The target is the urease accessory protein UreE from Metabacillus fastidiosus.

Target sequence: MIIEKIVTNLEQMDQAEIEKRHIEKVYLESSDLVKRIQRVKTDHGKEVGIRLKDPRDLIAGDVLYMDDKNMIVIDVLSDDLIIITPRSLNEMGVIAHQLGNRHLPAQFENDEMLVQYDYLVEELLEELHIPYKREERKVKQAFRHIGHSHG

Starting minibinder sequence: QNSFVFAQYVKGEKGIAFAVLKNDNTKIFFFEKKGKVKLIKVEAKGKTFEEILKEADKRAEEILKQ

Folding the sequences together gives this model.
Amino acid sequence: MIIEKIVTNLEQMDQAEIEKRHIEKVYLESSDLVKRIQRVKTDHGKEVGIRLKDPRDLIAGDVLYMDDKNMIVIDVLSDDLIIITPRSLNEMGVIAHQLGNRHLPAQFENDEMLVQYDYLVEELLEELHIPYKREERKVKQAFRHIGHSHG
Amino acid sequence: QNSFVFAQYVKGEKGIAFAVLKNDNTKIFFFEKKGKVKLIKVEAKGKTFEEILKEADKRAEEILKQ
């Protein structure tokens, strides 16, 4: 089966429409969400070719296939994250500047700054006395690096 | 390209900073409330900078009233 277009996302669906269907999952690492062309397997062993024509990343909850009884959905595996909760704009500015200098991508959700675990980032936050926690969490979208295209 | 651009703008007592993500029509504004940094995401596509700031200010004011 070849998928050229994302049907919808679970967040855009009525809960009743979701619950009436069997869900077959494709588990992806967050780093694989940027791959618009890839061969994957569902949790039932079905082989699926993804070849998106639209220039967008996959995101968690994307529906690859849907009929009246079944759907195939992207589920993202957890990342080991540092969750940063600065107390002031000065703290936000300092940590954002330091992470930017290291070319480390971040996401921002629910008043939190999310980065992938890195012991040097943890040491930096300890030195700066900026509040954070370490937590495994499913992200909705990939972390993207500046200059990711490595020839 | 994916980039993180930090700029700090201080307006009165609020203070505003934002980050710009590559190929993203979303601007992220930060402001401080009670020792916490709050985040405001504003859709920027098709809007002037003035419109974006007005929306961010409105939402910041709503958060401050909580």

All structures and binding effects here are computed predictions that only experiments could confirm.

The first variant carries L39V. In the starting binder, L39 on strand 4 rests against target F108 and hydrogen-bonds through its backbone to target D111. The mutation is predicted to be helpful, and this variant becomes the parent, the design on which further mutations are made. V39 keeps both interactions and also packs against D111, while binder V37 reaches target M92. The shorter, strand-favoring side chain may let this strand settle closer.

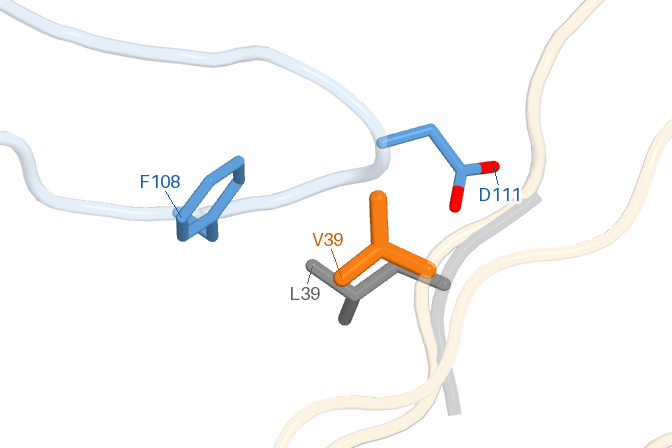
L39V beside target F108 and D111, with the old side chain gray, the new one orange and target residues blue. Only one of the repeated predictions is pictured each time, with dashes for its possible hydrogen bonds; some don't hold up in repeat predictions, and the text doesn't count them.

V37L enlarges a strand 4 residue that touches target P86, S88 and M92. The change is predicted to be harmful, so the parent stays. Leucine retains those partners and adds target L89, so the contacts do not explain the loss.

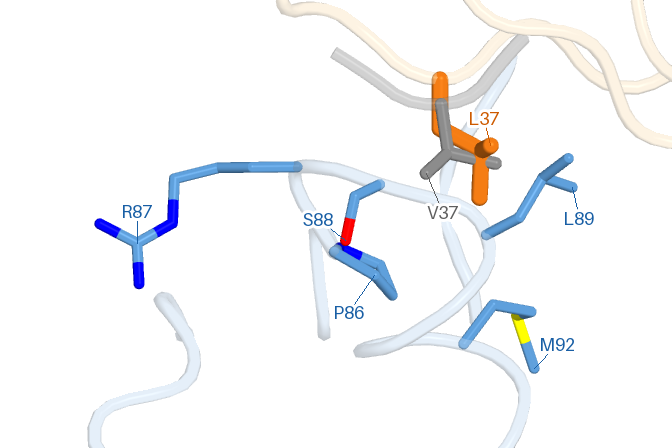
V37L with target P86, R87, S88, L89 and M92.

N2S/A17E alters two peripheral binder residues: loop residue N2 grazes target R144, and A17 on strand 2 grazes target L89. Together they are predicted to be helpful and are carried forward. S2 has no stable contact and E17 still only brushes L89, but the binder repositions. Its F6, L21 and E32 gain packing with target M92, I146 and L89, respectively, while its I28 and V39 leave target F108. The benefit may be indirect, and neither mutation can be credited alone.

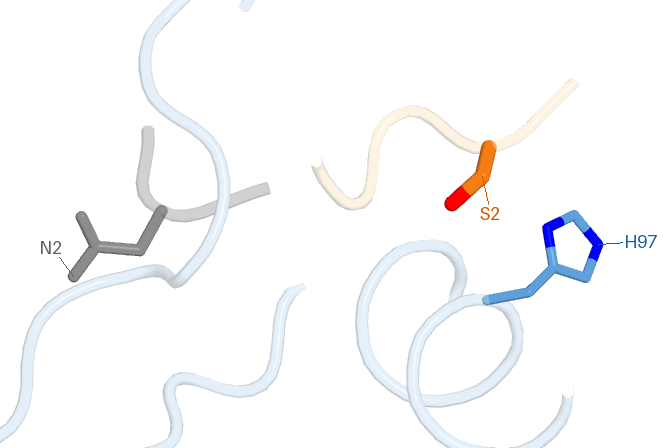
N2S near target H97, with the old binder overlaid on the new pose.

In Q1M/F4L, binder Q1 starts without a stable partner, while F4 in the same loop lies against target A96, H97 and I146. The pair is predicted to be harmless but brings no gain and is dropped. M1 skims target H145 and I146, and L4 meets target A96, A106 and F108. Binder F6 and L21 lose contacts as the pose moves, perhaps making it an even trade.

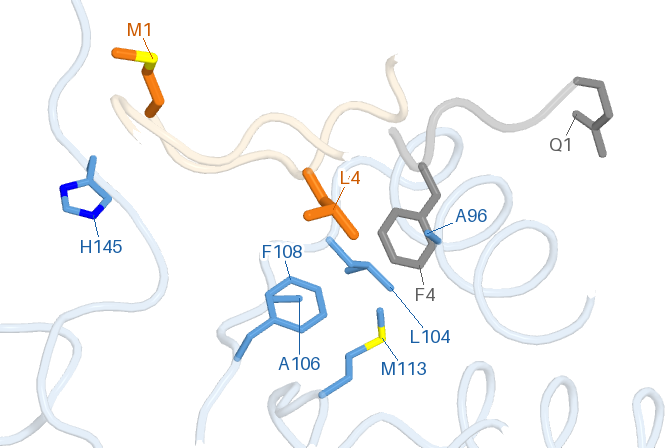
Q1M/F4L overlaid on the old binder, near target A96, A106, F108 and H145.

K41L replaces a strand 4 lysine that packs against target F108, hydrogen-bonds to its backbone and forms a salt bridge with target E109. The predicted effect is neutral, and the parent keeps K41. Leucine loses both polar interactions and hardly reaches F108, but binder I28 and V39 return to that ring, which may compensate.

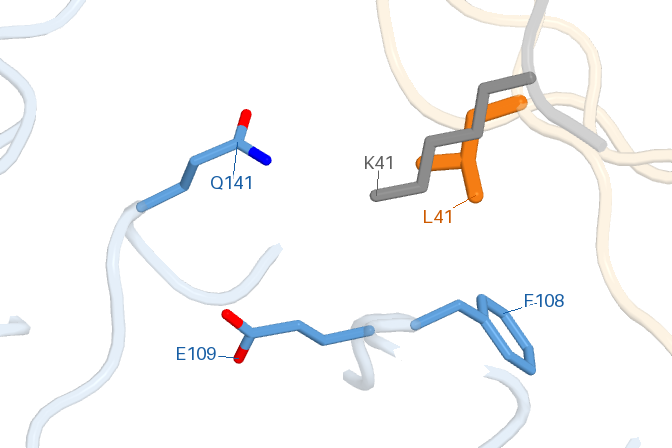
K41L with target F108, E109 and Q141.

L21R/E32Q/V37M spans three binder strands. L21 touches target F108 and I146; E32 touches target S88 and L89 and bonds to the L89 backbone; V37 touches target P86, S88 and M92. This combination is predicted to be very harmful and is discarded. No reliable bound arrangement emerges. Placing arginine among nonpolar residues could contribute, but the three effects cannot be separated.

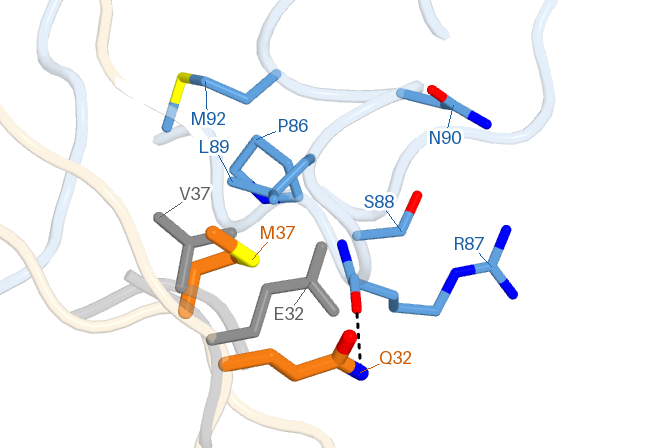
V37M and E32Q beside target P86 through N90 and M92.

V37Q puts an amide where the binder's valine meets target P86, S88 and M92. It is predicted to be strongly harmful, and valine stays. The binder can no longer be placed with confidence, possibly because a flexible, polar side chain is poorly suited to lie against proline and methionine.

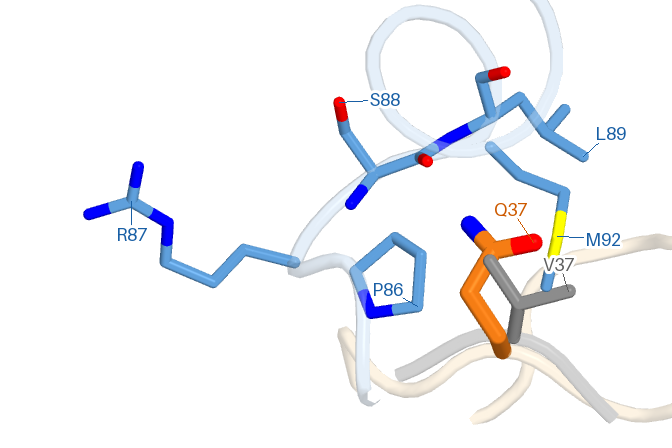
V37Q with target P86, S88, L89 and M92.

V37H offers those same target residues an imidazole ring. The prediction is harmful, leaving the parent unchanged. Histidine hydrogen-bonds to the backbone of target P86 but gives up valine's packing, and the binder shifts. The new bond apparently cannot repay the lost nonpolar contact.

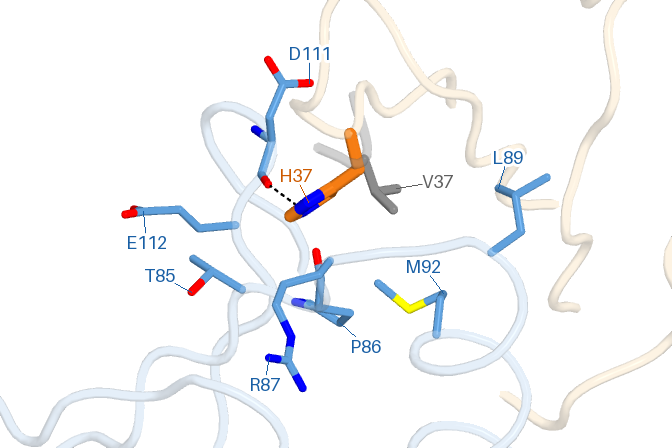
V37H among target P86, R87, M92 and D111.

On strand 3, E32Y replaces the glutamate that lies along target S88 and L89 and bonds to the L89 backbone. Tyrosine is predicted to be harmful and is not kept. It packs against target R87, S88 and L89 and moves the hydrogen bond to the R87 backbone. Accommodating the ring may displace the binder, whose F6 and L21 lose target M92 and I146.

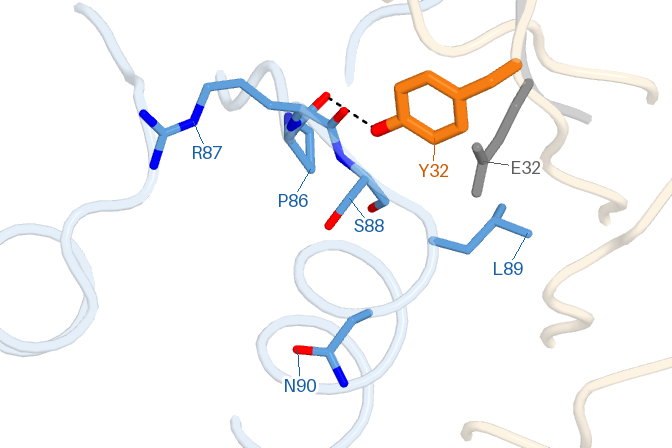
E32Y along target P86 through N90.

L21E introduces a charge on strand 2, where leucine contacts target F108 and I146. Predicted to be harmful, it is set aside. Glutamate finds no lasting partner, although binder I28 and V39 regain F108. A carboxylate is costly to remove from water, which probably keeps it off this nonpolar surface.

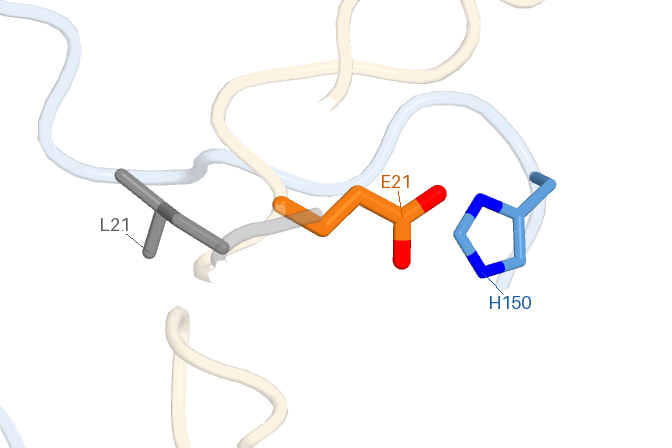
L21E and target H150, with the old binder overlaid on the new pose.

L21F/N23L/V39R changes that same leucine, its strand neighbor N23, which has no stable target contact, and V39, which packs against and bonds to target D111. The set is predicted to be severely harmful and is rejected. With no dependable pose, the cause is uncertain; the larger residues at 21 and 39 might crowd the area around target F108.

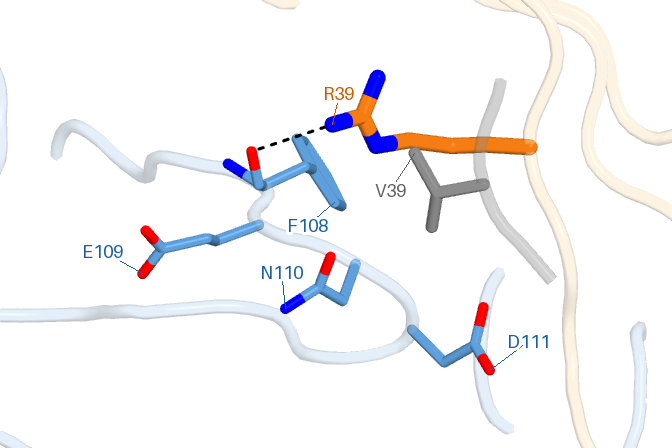
V39R beside target F108, E109, N110 and D111.

E17D/F30M/V39L involves binder E17, which brushes target L89, F30 on strand 3, which touches target M92 and F108, and V39, next to target D111. The result is predicted to be harmless, with no advantage to carry forward. D17 remains peripheral, M30 keeps only M92, and L39 adds F108. Binder F4 and I28 also reach that ring, perhaps offsetting what F30 supplied.

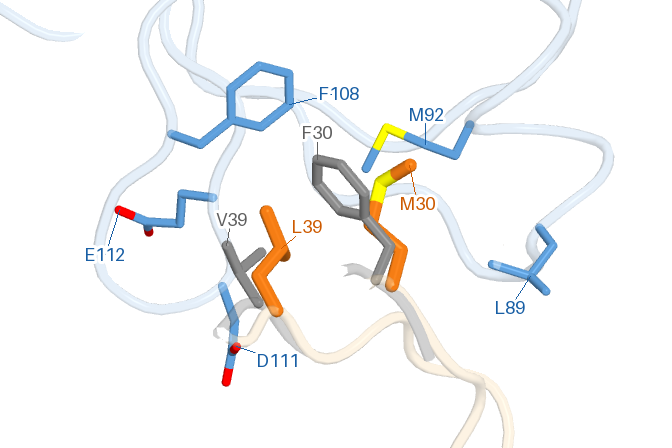
V39L and F30M with target L89, M92, F108 and D111.

F31Q/K41N pairs a change at binder F31, which scarcely meets target L89, with replacement of the lysine engaging target F108 and E109. This variant is predicted to be harmful, so the parent stands. Q31 stays marginal, N41 makes no stable contact, and the pose moves. Since K41L also removes the salt bridge and is tolerated, that loss alone seems insufficient; lost packing or an effect of Q31 on the fold may matter.

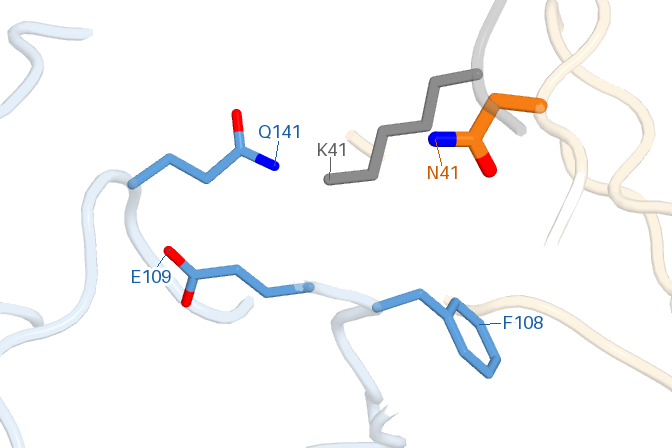
K41N with target F108, E109 and Q141.

V37L is now made on the parent containing N2S/A17E, where valine still touches target P86, S88 and M92. Here it is predicted to be helpful, giving a new parent. Leucine keeps the same partners, but the binder shifts so that its S2 hydrogen-bonds to the backbones of target A106 and R144. This distant anchoring may explain the gain. The same mutation was harmful before N2S/A17E, so its predicted effect depends on the surrounding sequence.

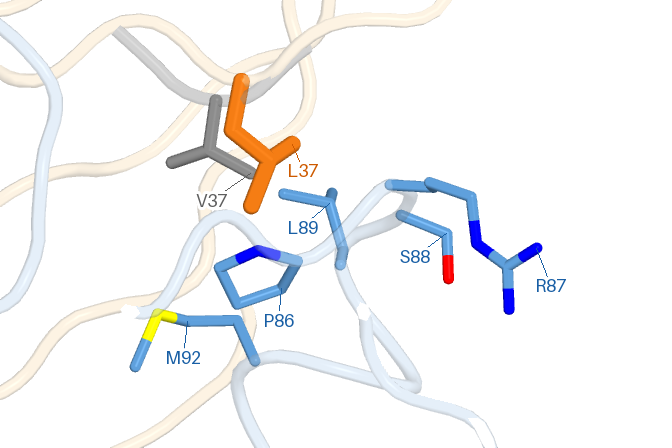
V37L against target P86, R87, S88, L89 and M92.

E32Q removes the charge from the binder side chain that bonds to the backbone of target L89. The swap is predicted to be harmless and no more, so E32 remains. Glutamine bonds to the backbone of target R87 instead, suggesting that a similarly sized polar group can serve without a charge.

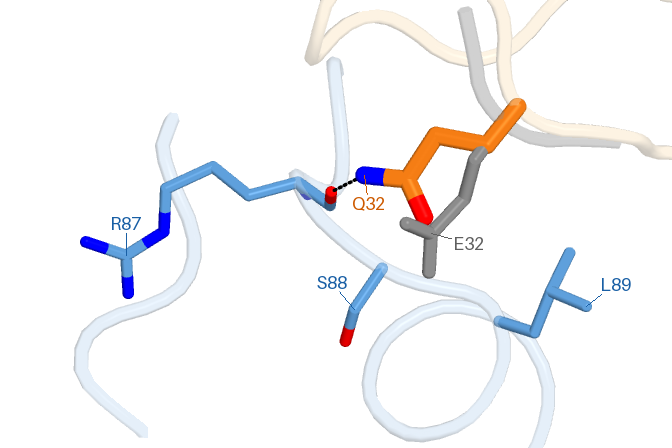
E32Q with target R87, S88 and L89.

F18Y/A19V modifies neighbors on strand 2: F18 only grazes target L89, whereas A19 packs against it. The pair is predicted to be harmful and is not adopted. Both positions keep those contacts, but binder S2 loses its bond to target A106 and its packing with target R144, and binder F4 leaves target F108. The cost may lie in that loosened loop, though either mutation could be responsible.

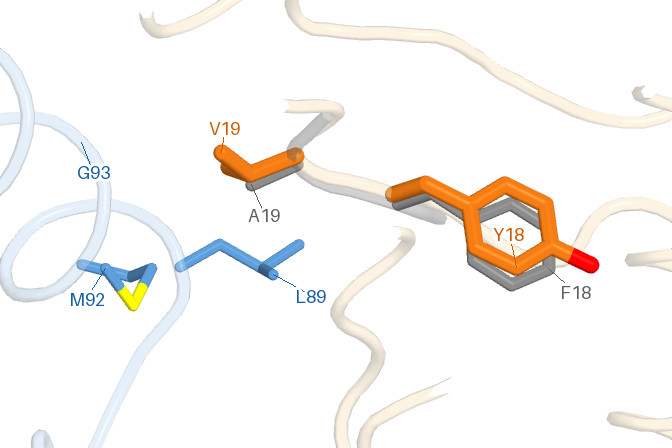
F18Y/A19V near target L89, M92 and G93.

S2L replaces the loop serine that nestles against target P105, F143 and R144 and bonds to the backbones of target A106 and R144. Leucine is predicted to be harmful, and serine is retained. L2 touches only target F108, and the hydrogen bonds disappear. A small residue probably lets the two backbones approach closely enough to pair.

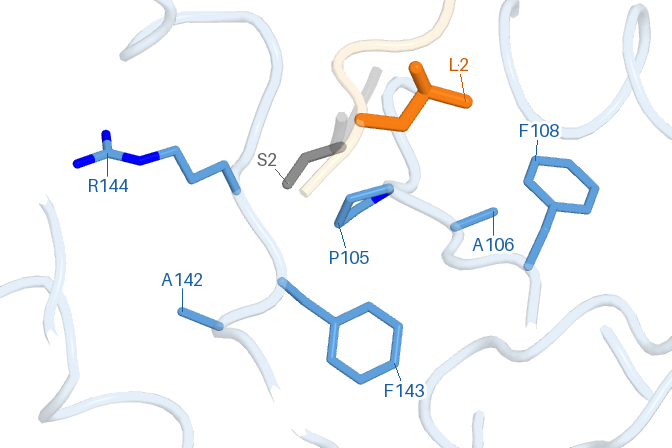
S2L among target P105, A106, F108, F143 and R144.

F4H makes the binder loop's ring, which rests on target F108, smaller and more polar. The predicted effect is very harmful, so F4 stays. Histidine lies against target H103 instead, and binder S2 loses its bond to target A106. Because leucine was tolerated here in an earlier pair, hydrophobic character seems more important than having a ring.

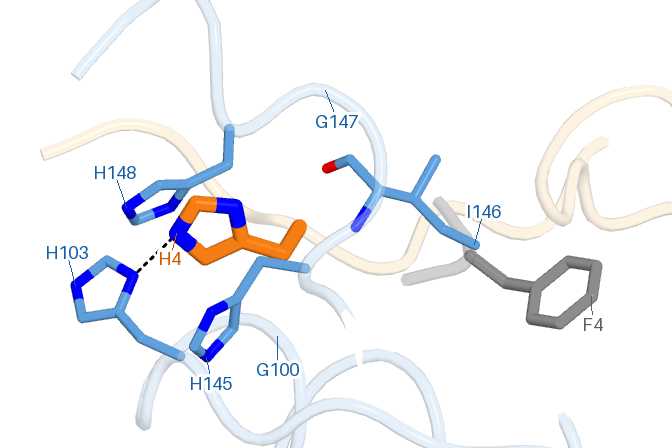
F4H overlaid on the old binder, near target G100, H103, H145 and I146.

A19V/N23Q/V39L changes binder A19, which touches target L89, N23, which lacks a stable partner, and V39, which packs against and bonds to target D111. The combination is predicted to be very helpful and becomes the parent. V19 adds target M92, Q23 bonds to the backbone of target A106, and both Q23 and L39 contact target F108. Binder F4 also gains target A96, L99 and G100. Fuller coverage of this nonpolar surface is the likely reason, but no mutation earns sole credit: A19V appeared earlier in a harmful variant and V39L in a neutral one.

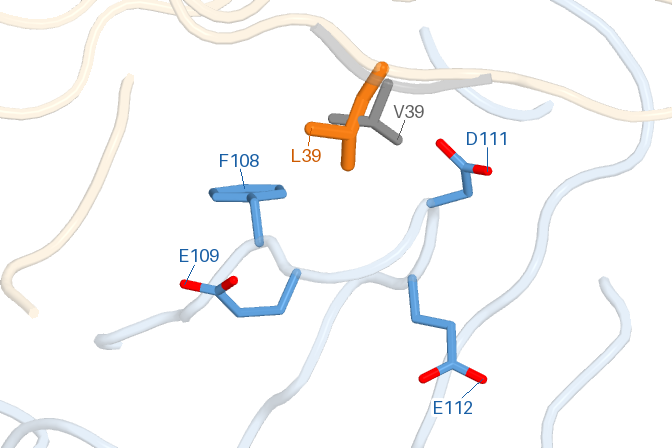
V39L with target F108, E109, D111 and E112.

This variant is the best overall and is predicted to bind far better than the start. It carries N2S/A17E/A19V/N23Q/V37L, with position 39 back at its original leucine.

Final sequence: QSSFVFAQYVKGEKGIEFVVLKQDNTKIFFFEKKGKLKLIKVEAKGKTFEEILKEADKRAEEILKQ

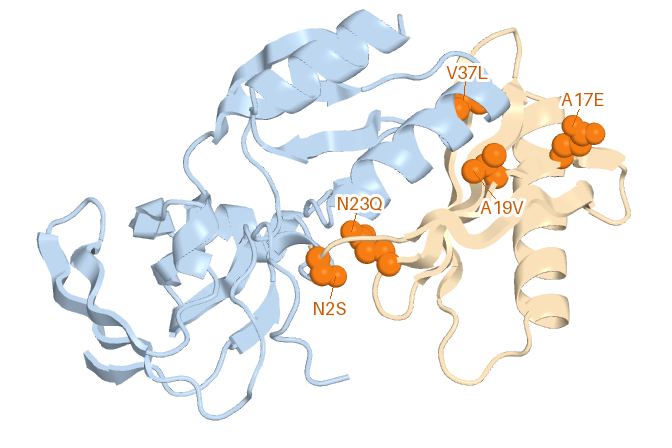
The final complex, with the target pale blue, the binder pale orange and side chains that differ from the start as orange spheres.

For this target, the predictions favor a hydrophobic binder face bordered by backbone hydrogen bonds. Target F108 is central, surrounded by binder F4, L21, Q23, I28, F30, L39 and K41. Binder position 4 suits a large nonpolar residue that also reaches target A96, L99 and M113, and position 21 suits leucine. Around target L89 and M92, the favored binder residues are V19, F30 and L37, although the choice between valine and leucine at 37 and 39 depends on the rest of the sequence.

At the edges, the models favor a small binder residue at 2 that permits backbone pairing with target A106, and glutamate or glutamine at 32 to bond to the target backbone around R87 to L89. In the best design, binder Q23 also bonds to target A106, binder Q1 pairs with the backbones of target A142 and R144, and binder K38 and K41 form salt bridges with target D111 and E109, the latter apparently replaceable. The predictions disfavor leucine at binder position 2, histidine at 4, a negative charge at 21, tyrosine at 32 and polar side chains at 37.